Interviewer: What is the starting design, and how does it sit on its target, a bacterial tRNA (guanine-N(1)-)-methyltransferase C-terminal domain-containing protein?

The target sequence is: MSLSLVSLRSLPVYVVLLHHPIVNRKGAIVTTAVTNMDIHDISRSARTYGAQGYFLVTPILDQHELVGRILAHWRTEESRKQHPDRVEAVSLVRLVSTFEDVKAAIRAKHGQDPEVVLTDARPLPKSISYADYRRELEERRHSGGNPKPVVLVFGTGWGVSDTFYPEVHRILAPVYGPEGNGGYNHLSVRSAVAIILDRLFGL

The starting minibinder, 78 residues long, is: MTNLTEEDKDRIAASFVYFWHRNKGRATRQEALEEMIEQFGDEVSEEDIEKFVDFLYDNRQEAIDAFIYDMGDFLYRF

Modelled complex:
């Protein structure tokens, strides 16, 4: 068996956290709030697994203004001196208004539209297992050329609205606990990101 | 004491800061409380929300600064 050391840099991978369009508990479409914790924890996970970027998607101007101040703080010379590893992780964060902005940025950098992969706690039809998708991605890395970028889309709140589904090409299976454990499946998005990145790209 | 997790506190504090900013710093305590109950009352108790909103409102400039720089030390005080 030949061990192929295929770098994540040969297959561009992005994490996307959607704050809109999100469903609340009442079933209405809302925008959720970007939190400081999600900025730091998800950027550190994304950097650990070699993602090329972490898009935060919110159409709300107030969030752009205040999140912009968070990001600016972590781009100062003082922050680089005090916390170089954190600055490196937070540097992956890109704040954008819409998912179309995500696709535009990826098209501009890579010359191709991304494959959009939805993650969701709900079991949706035609989902793919992590083992199968990992194998598929490894095959793409070995094919050479300019492989299609991959966008892993994570929702907040009570999940991504089905108005987003026309954007979706692939759906990953939910992260399940062991059979017989009562069906508990309430991971924080930060945990879901870390687990999914590890299942797809970890050693 | 409350049953709010660190994640609950982070989410409620962020939403409070955005609400305060949107209202140009002119929201009343009751308006802030009603907004946080509307957003989070289905997930955590209204009593816990009220206690945390009182803390946020009494310390609102620090909450804004903590949102920008570091929420951890600020939230730990609650």
């Amino acid at each position: 068996m030949s061990l192929s050391l295929v770098s994540l840099r040969s297959l561009p991978v992005y994490v996307v956290l959607l704050h809109h369009p999100i469903v609340n508990r009442k079933g209405a479409i809302v925008t959720t709030a970007v939190t400081n914790m999600d900025i730091h924890d998800i950027s550190r996970s994304a950097r650990t697994y070699g993602a090329q970027g972490y898009f935060l998607v919110t159409p709300i101007l107030d969030q752009h203004e205040l999140v912009g101040r968070i990001l600016a703080h972590w781009r100062t010379e003082e922050s680089r001196k005090q916390h170089p590893d954190r600055v490196e992780a937070v540097s992956l964060v890109r704040l954008v208004s819409t998912f179309e902005d995500v696709k535009a940025a990826i098209r501009a950098k890579h010359g191709q539209d991304p494959e959009v992969v939805l993650t969701d706690a709900r079991p949706l039809p035609k989902s793919i297992s992590y083992a199968d998708y990992r194998r598929e991605l490894e095959e793409r890395r070995h094919s050479g050329g300019n492989p299609k970028p991959v966008v892993l889309v994570f929702g907040t709140g009570w999940g991504v609205s089905d108005t987003f589904y026309p954007e979706v090409h692939r759906i990953l299976a939910p992260v399940y606990g062991p059979e017989g454990n009562g069906g508990y499946n309430h991971l924080s998005v930060r945990s879901a990101v870390a687990i999914i990145l590890d299942r797809l790209f970890g050693l | 004491m409350t049953n709010l997790t660190e994640e609950d506190k982070d989410r409620i504090a962020a939403s409070f800061v955005y609400f305060w900013h949107r209202n140009k710093g002119r929201a009343t305590r009751q308006e802030a409380l009603e907004e946080m109950i509307e957003q989070f009352g289905d997930e955590v108790s209204e009593e816990d929300i009220e206690k945390f909103v009182d803390f946020l409102y009494d310390n609102r400039q620090e909450a804004i600064d903590a949102f920008i720089y570091d929420m951890g030390d600020f939230l730990y005080r609650f």

Designer: The binder's first helix lies along the target. Its Glu7 and Arg22 form salt bridges with target Arg190 and Asp62, and between them its Asp10, Ala14, Tyr18 and His21 meet a surface that includes target Val34, Thr35, Met37 and Leu66. A second binder patch, from Phe67 to Met71, touches target Asn36, Arg69, Ile70 and His73. All structures and outcomes here are computed predictions, not measurements.

Interviewer: What does His21Tyr do in the binder's first helix?

Designer: It ranks about the same, so the start remains the incumbent, the design to beat. Both rings hydrogen-bond to target Glu65 and rest against Leu66. Tyrosine also leans on Glu65, with no evident benefit.

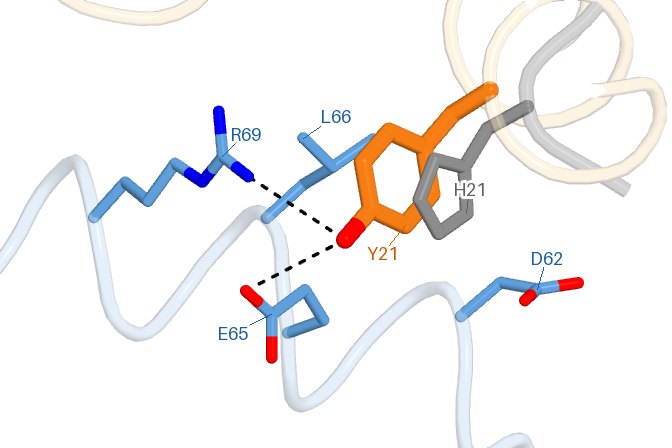
His21Tyr, with the old side chain in gray, the new one in orange, and target Asp62, Glu65, Leu66 and Arg69 in blue. These views use one predicted model apiece and draw its polar contacts as dashes; the text goes by what most predictions agree on, which may be fewer bonds.

Interviewer: How about Asp10Lys in the same helix?

Designer: That is predicted to diminish binding greatly, and Asp10 stays. Aspartate hydrogen-bonds to target Thr35 and the backbone of Met37. Lysine gains a salt bridge with target Asp38, but gives up those bonds and brings positive charge near Arg190. Binder Ala14 and Ile68 lose contacts too. The missing bonds and the repulsion probably outweigh the new bridge.

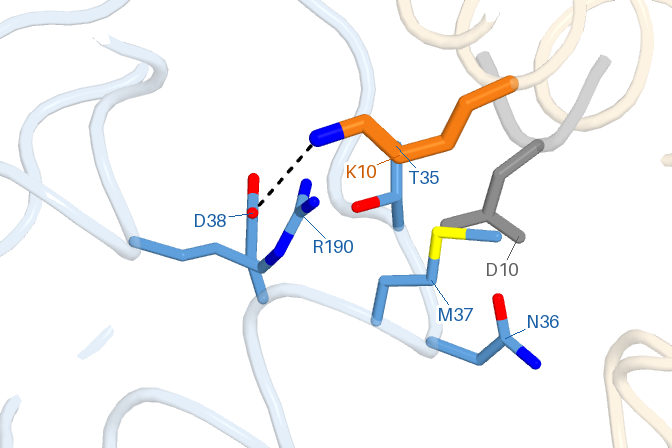
Asp10Lys beside target Thr35, Met37, Asp38 and Arg190.

Interviewer: And Tyr18Phe, farther along that helix?

Designer: The ranking is essentially unchanged, as is the incumbent. Removing the hydroxyl costs a hydrogen bond to the backbone of target Val34, and binder Arg22 loses its salt bridge. The ring still nestles among target Ala33, Val34, Gln63 and Leu66 and now touches Asp62, suggesting that it matters more than the hydroxyl.

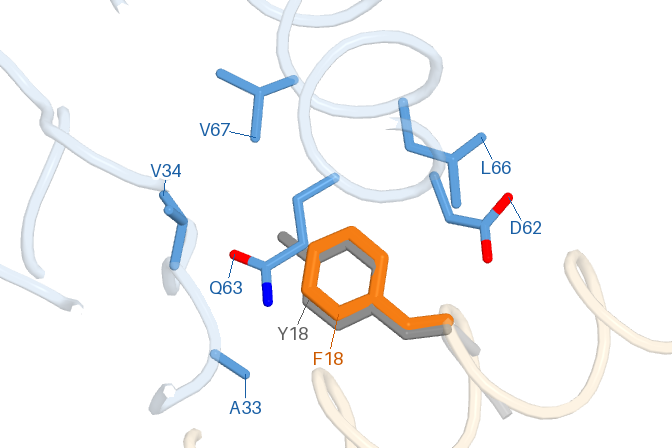
Tyr18Phe among target Ala33, Val34, Asp62, Gln63 and Leu66.

Interviewer: What happens with Glu7Asp, early in the first helix?

Designer: This variant ranks better and becomes the incumbent. Either acid forms a salt bridge with target Arg190, so the contacts alone do not explain the gain. Aspartate is one methylene shorter and may hold that pairing with less flexibility to lose.

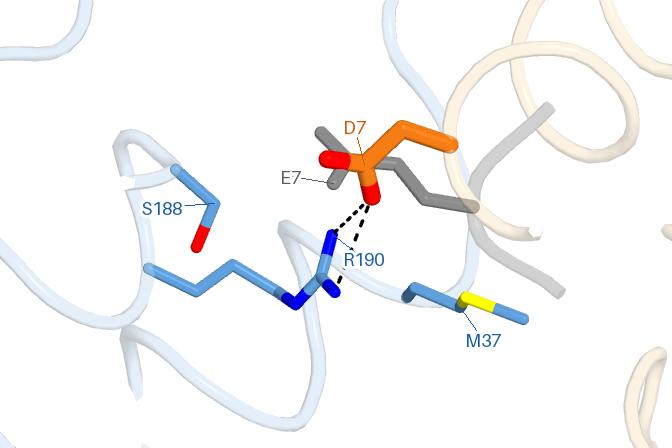
Glu7Asp near target Met37, Ser188 and Arg190.

Interviewer: How does Lys24Glu + Asp42Gly fare, with both at binder loop positions?

Designer: It ranks about level with the incumbent, and neither replacement is kept. Position 24 has no lasting target contact either way. Glycine gives up Asp42's salt bridge with target Lys26 and only grazes Arg25, while binder Asp7 comes near the like-charged target Asp38. The loop's bridge appears dispensable, at least in this combination.

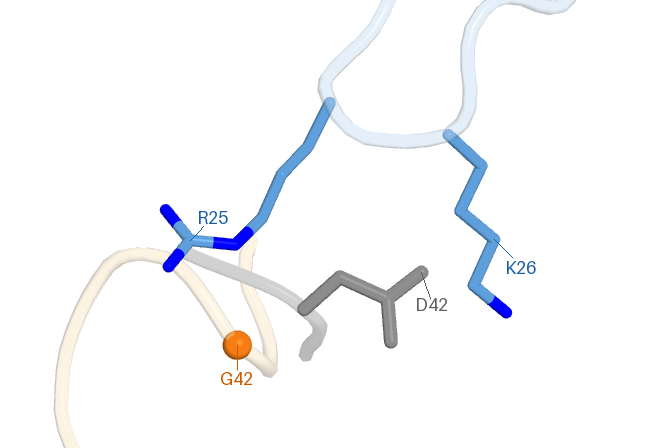
Asp42Gly with target Arg25 and Lys26.

Interviewer: What of Phe67Ile + Met71Ser, in the third and fourth helices?

Designer: The pair ranks far worse and is dropped. In the incumbent, Phe67 lies against target Leu66 and Ile70 and hydrogen-bonds through its backbone to target Asn36, which binder Met71 also touches. The variant cannot be placed reliably on the target, so its contacts are unknown. Lost hydrophobic bulk is a plausible cause, but neither replacement can be blamed alone.

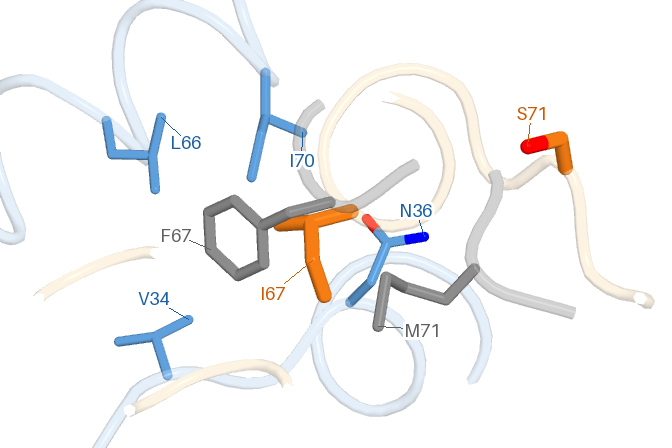
Phe67Ile + Met71Ser with target Val34, Asn36, Leu66 and Ile70.

Interviewer: And Phe67Trp by itself?

Designer: It is predicted to diminish binding, so Phe67 stays. Tryptophan preserves phenylalanine's contacts and adds a hydrogen bond to the backbone of target Leu66. However, binder Tyr18 and His21 lose touch with target Asp62, and binder Ile68 trades target Ile70 for His73. The larger ring may nudge the rest of the interface out of place.

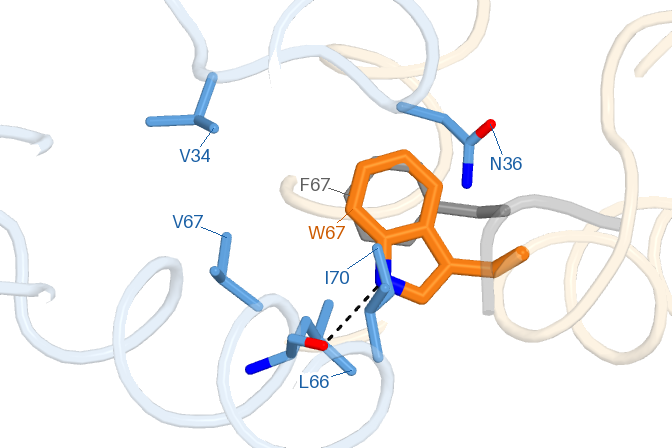
Phe67Trp beside target Asn36, Leu66, Val67 and Ile70.

Interviewer: What does Tyr18Phe do now that the binder carries Asp7?

Designer: Predicted binding hardly moves, and tyrosine is retained. The hydrogen bond to the backbone of target Val34 gives way to nonpolar contact with that residue, while the ring keeps its other neighbors.

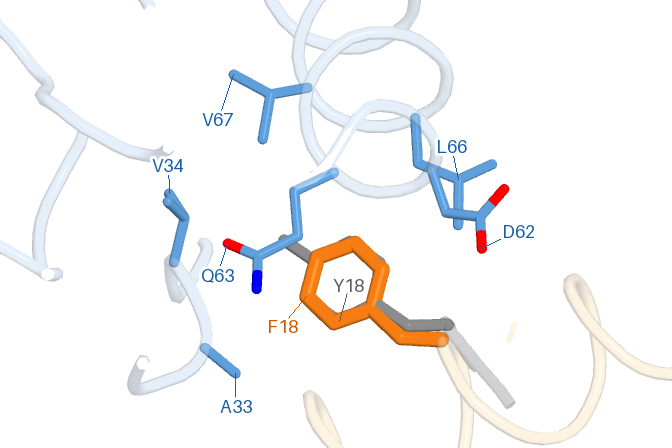
Tyr18Phe with target Ala33, Val34, Gln63 and Leu66.

Interviewer: How does Ile68Leu fare in the third helix?

Designer: It is predicted to boost binding and joins Asp7 in the incumbent. Isoleucine touches target Arg69 and Ile70, whereas leucine keeps only Arg69. Elsewhere, binder Asp7 reaches target Ser188, and binder Asp10 gains a salt bridge with target Arg190, though it also nears the negative Asp38. Binder His21 loses contact with target Asp62. Moving the side chain's branch point may let the whole binder settle differently, and leucine generally suits helices better.

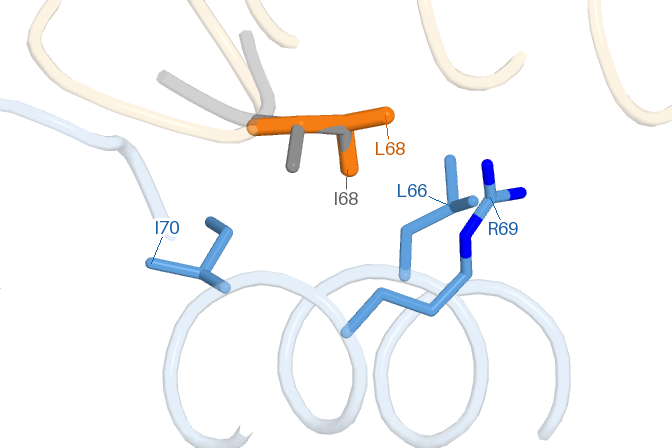
Ile68Leu next to target Leu66, Arg69 and Ile70.

Interviewer: With Leu68 in place, what comes of Tyr18Phe?

Designer: Once again it ranks about the same and is not adopted. Phenylalanine loses both the hydrogen bond and the contact with target Val34, but it and binder His21 pick up target Asp62. Binder Phe67 loses some contact with target Asn36. These exchanges seem to balance.

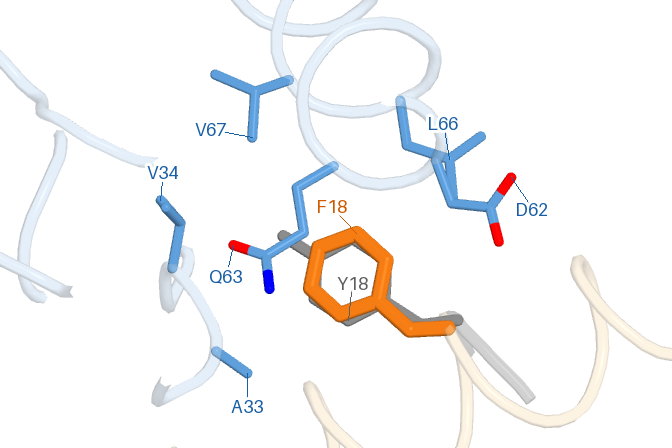
Tyr18Phe alongside target Ala33, Val34, Asp62 and Leu66.

Interviewer: What about Ala14Met, in the middle of the first helix?

Designer: It ranks far worse, so alanine stays. Alanine's methyl group sits against target Thr35. Methionine reaches target Asn36 as well, but binder Phe67 no longer rests on that residue. Binder Asp7 also loses target Ser188, and binder Asp10 its bridge to target Arg190. A long side chain probably wedges apart surfaces that otherwise fit closely.

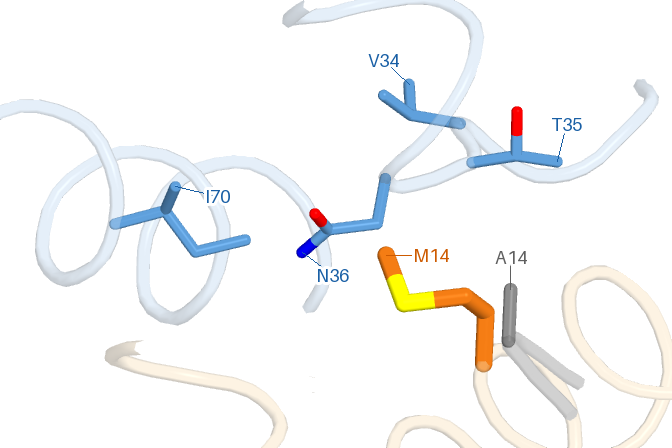
Ala14Met with target Val34, Thr35, Asn36 and Ile70.

Interviewer: And Met1Ser + Ala66Tyr, at the binder's amino terminus and in its third helix?

Designer: There is no clear change in rank, and the incumbent stands. Neither residue at position 1 engages the target steadily. Ala66 only brushes target Asn36, while tyrosine lies against it and hydrogen-bonds through both backbone and side chain. Binder Asp70 also meets target His40. Yet binder Asp7 and Asp10 lose packing against target Ser188 and Thr35, respectively, which may offset the gains.

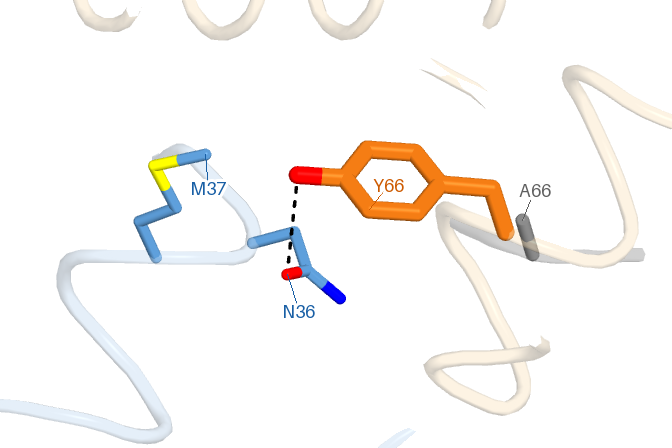
Ala66Tyr beside target Asn36 and Met37.

Interviewer: What does Glu6Leu + Tyr69Thr do, in the first helix and the loop after the third?

Designer: Together they rank better, and both enter the incumbent. Leucine touches target Met37 as glutamate does, plausibly making a better match for that nonpolar side chain. Threonine keeps the loop's backbone hydrogen bonds to target Asn36, His40 and Trp74, and its contact with His73. It sheds tyrosine's ring contact with target Trp74 and hydrogen bond to His83. Binder Asp7 loses target Ser188, and binder Asp10 its bridge to target Arg190, so those contacts appear optional. Neither replacement can take the credit alone.

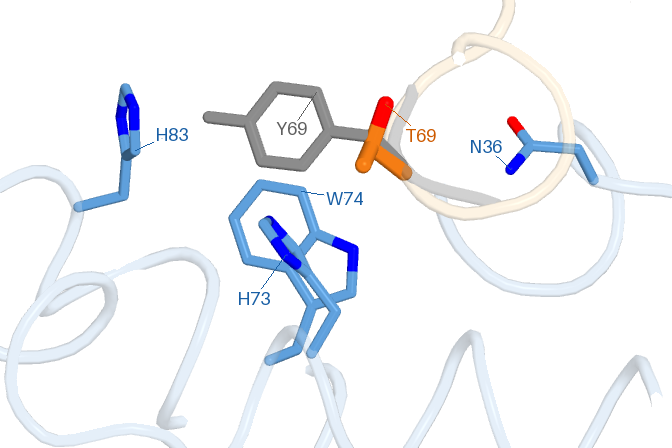
Tyr69Thr with target Asn36, His73, Trp74 and His83.

Interviewer: How does the loop pair Asp42Gln + Thr69Asn compare?

Designer: It ranks worse and is set aside. Asp42 now only skims target Arg25 and Lys26, while glutamine makes a backbone hydrogen bond to Arg25. Asparagine retains threonine's backbone bonds and its contact with target His73. The contacts do not explain the decline, and either replacement could be responsible.

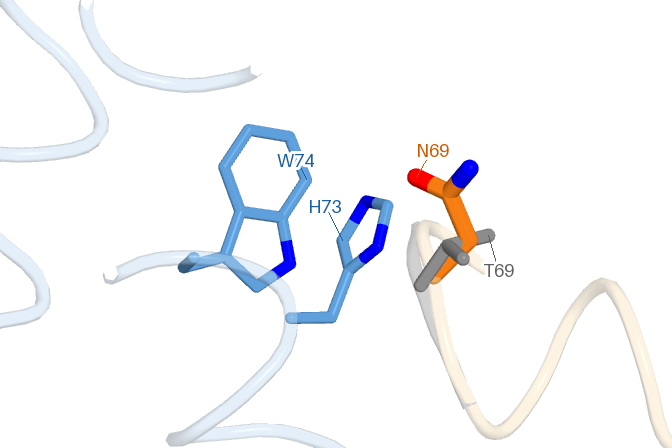
Thr69Asn near target His73 and Trp74.

Interviewer: And Thr69Phe alone?

Designer: Phenylalanine is predicted to diminish binding, so Thr69 stays. The backbone bonds and the contact with target His73 persist, and the ring adds contact with target Trp74, much as tyrosine does. Extra contact evidently is not enough here. Compact, beta-branched threonine may better support the loop's shape.

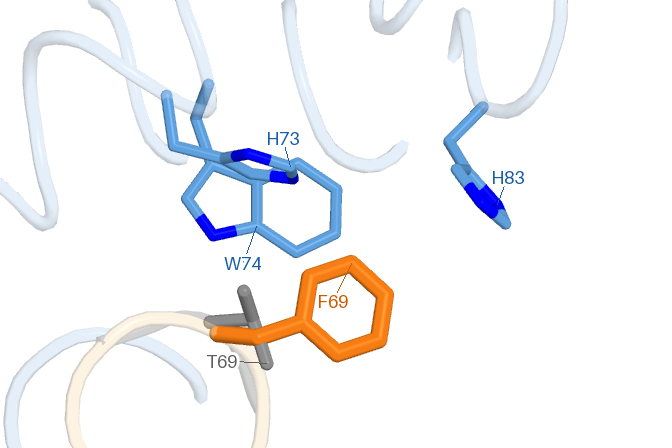
Thr69Phe beside target His73, Trp74 and His83.

Interviewer: Which design ranks best overall?

Designer: The one carrying Glu6Leu + Glu7Asp + Ile68Leu + Tyr69Thr. It ranks far better than the start, and its interface is predicted with confidence.

Its sequence is: MTNLTLDDKDRIAASFVYFWHRNKGRATRQEALEEMIEQFGDEVSEEDIEKFVDFLYDNRQEAIDAFLTDMGDFLYRF

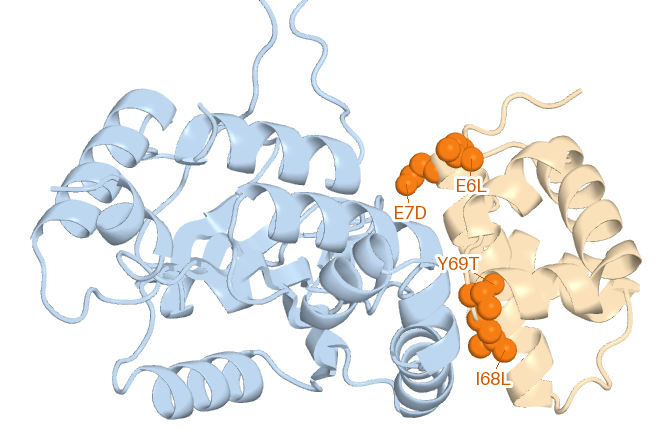
The whole final complex, with the target in pale blue, the binder in pale orange and side chains that differ from the start as orange spheres.

Interviewer: What does this target want from a binder?

Designer: Along the binder's first helix, the predictions favor a short acid at 7 for target Arg190, aspartate at 10 for target Thr35 and the Met37 backbone, and a small residue at 14. Tyrosine and phenylalanine serve about equally at 18, as do histidine and tyrosine at 21, while binder Arg22 pairs with target Asp62. Leucine at 6, against target Met37, is supported only in combination with Thr69.

In the second patch, they favor phenylalanine at 67 against target Ile70, leucine at 68 against target Arg69, and threonine at 69, with its backbone bonded to target Asn36, His40 and Trp74. Binder Asp70 and Met71 complete the modelled patch at target Arg86 and Asn36, though neither is varied alone.

The predictions argue against lysine at 10, bulk at 14, tryptophan at 67, phenylalanine at 69, and shrinking 67 and 71 together. They favor side chains that let both patches sit well at once over those that merely add a local contact.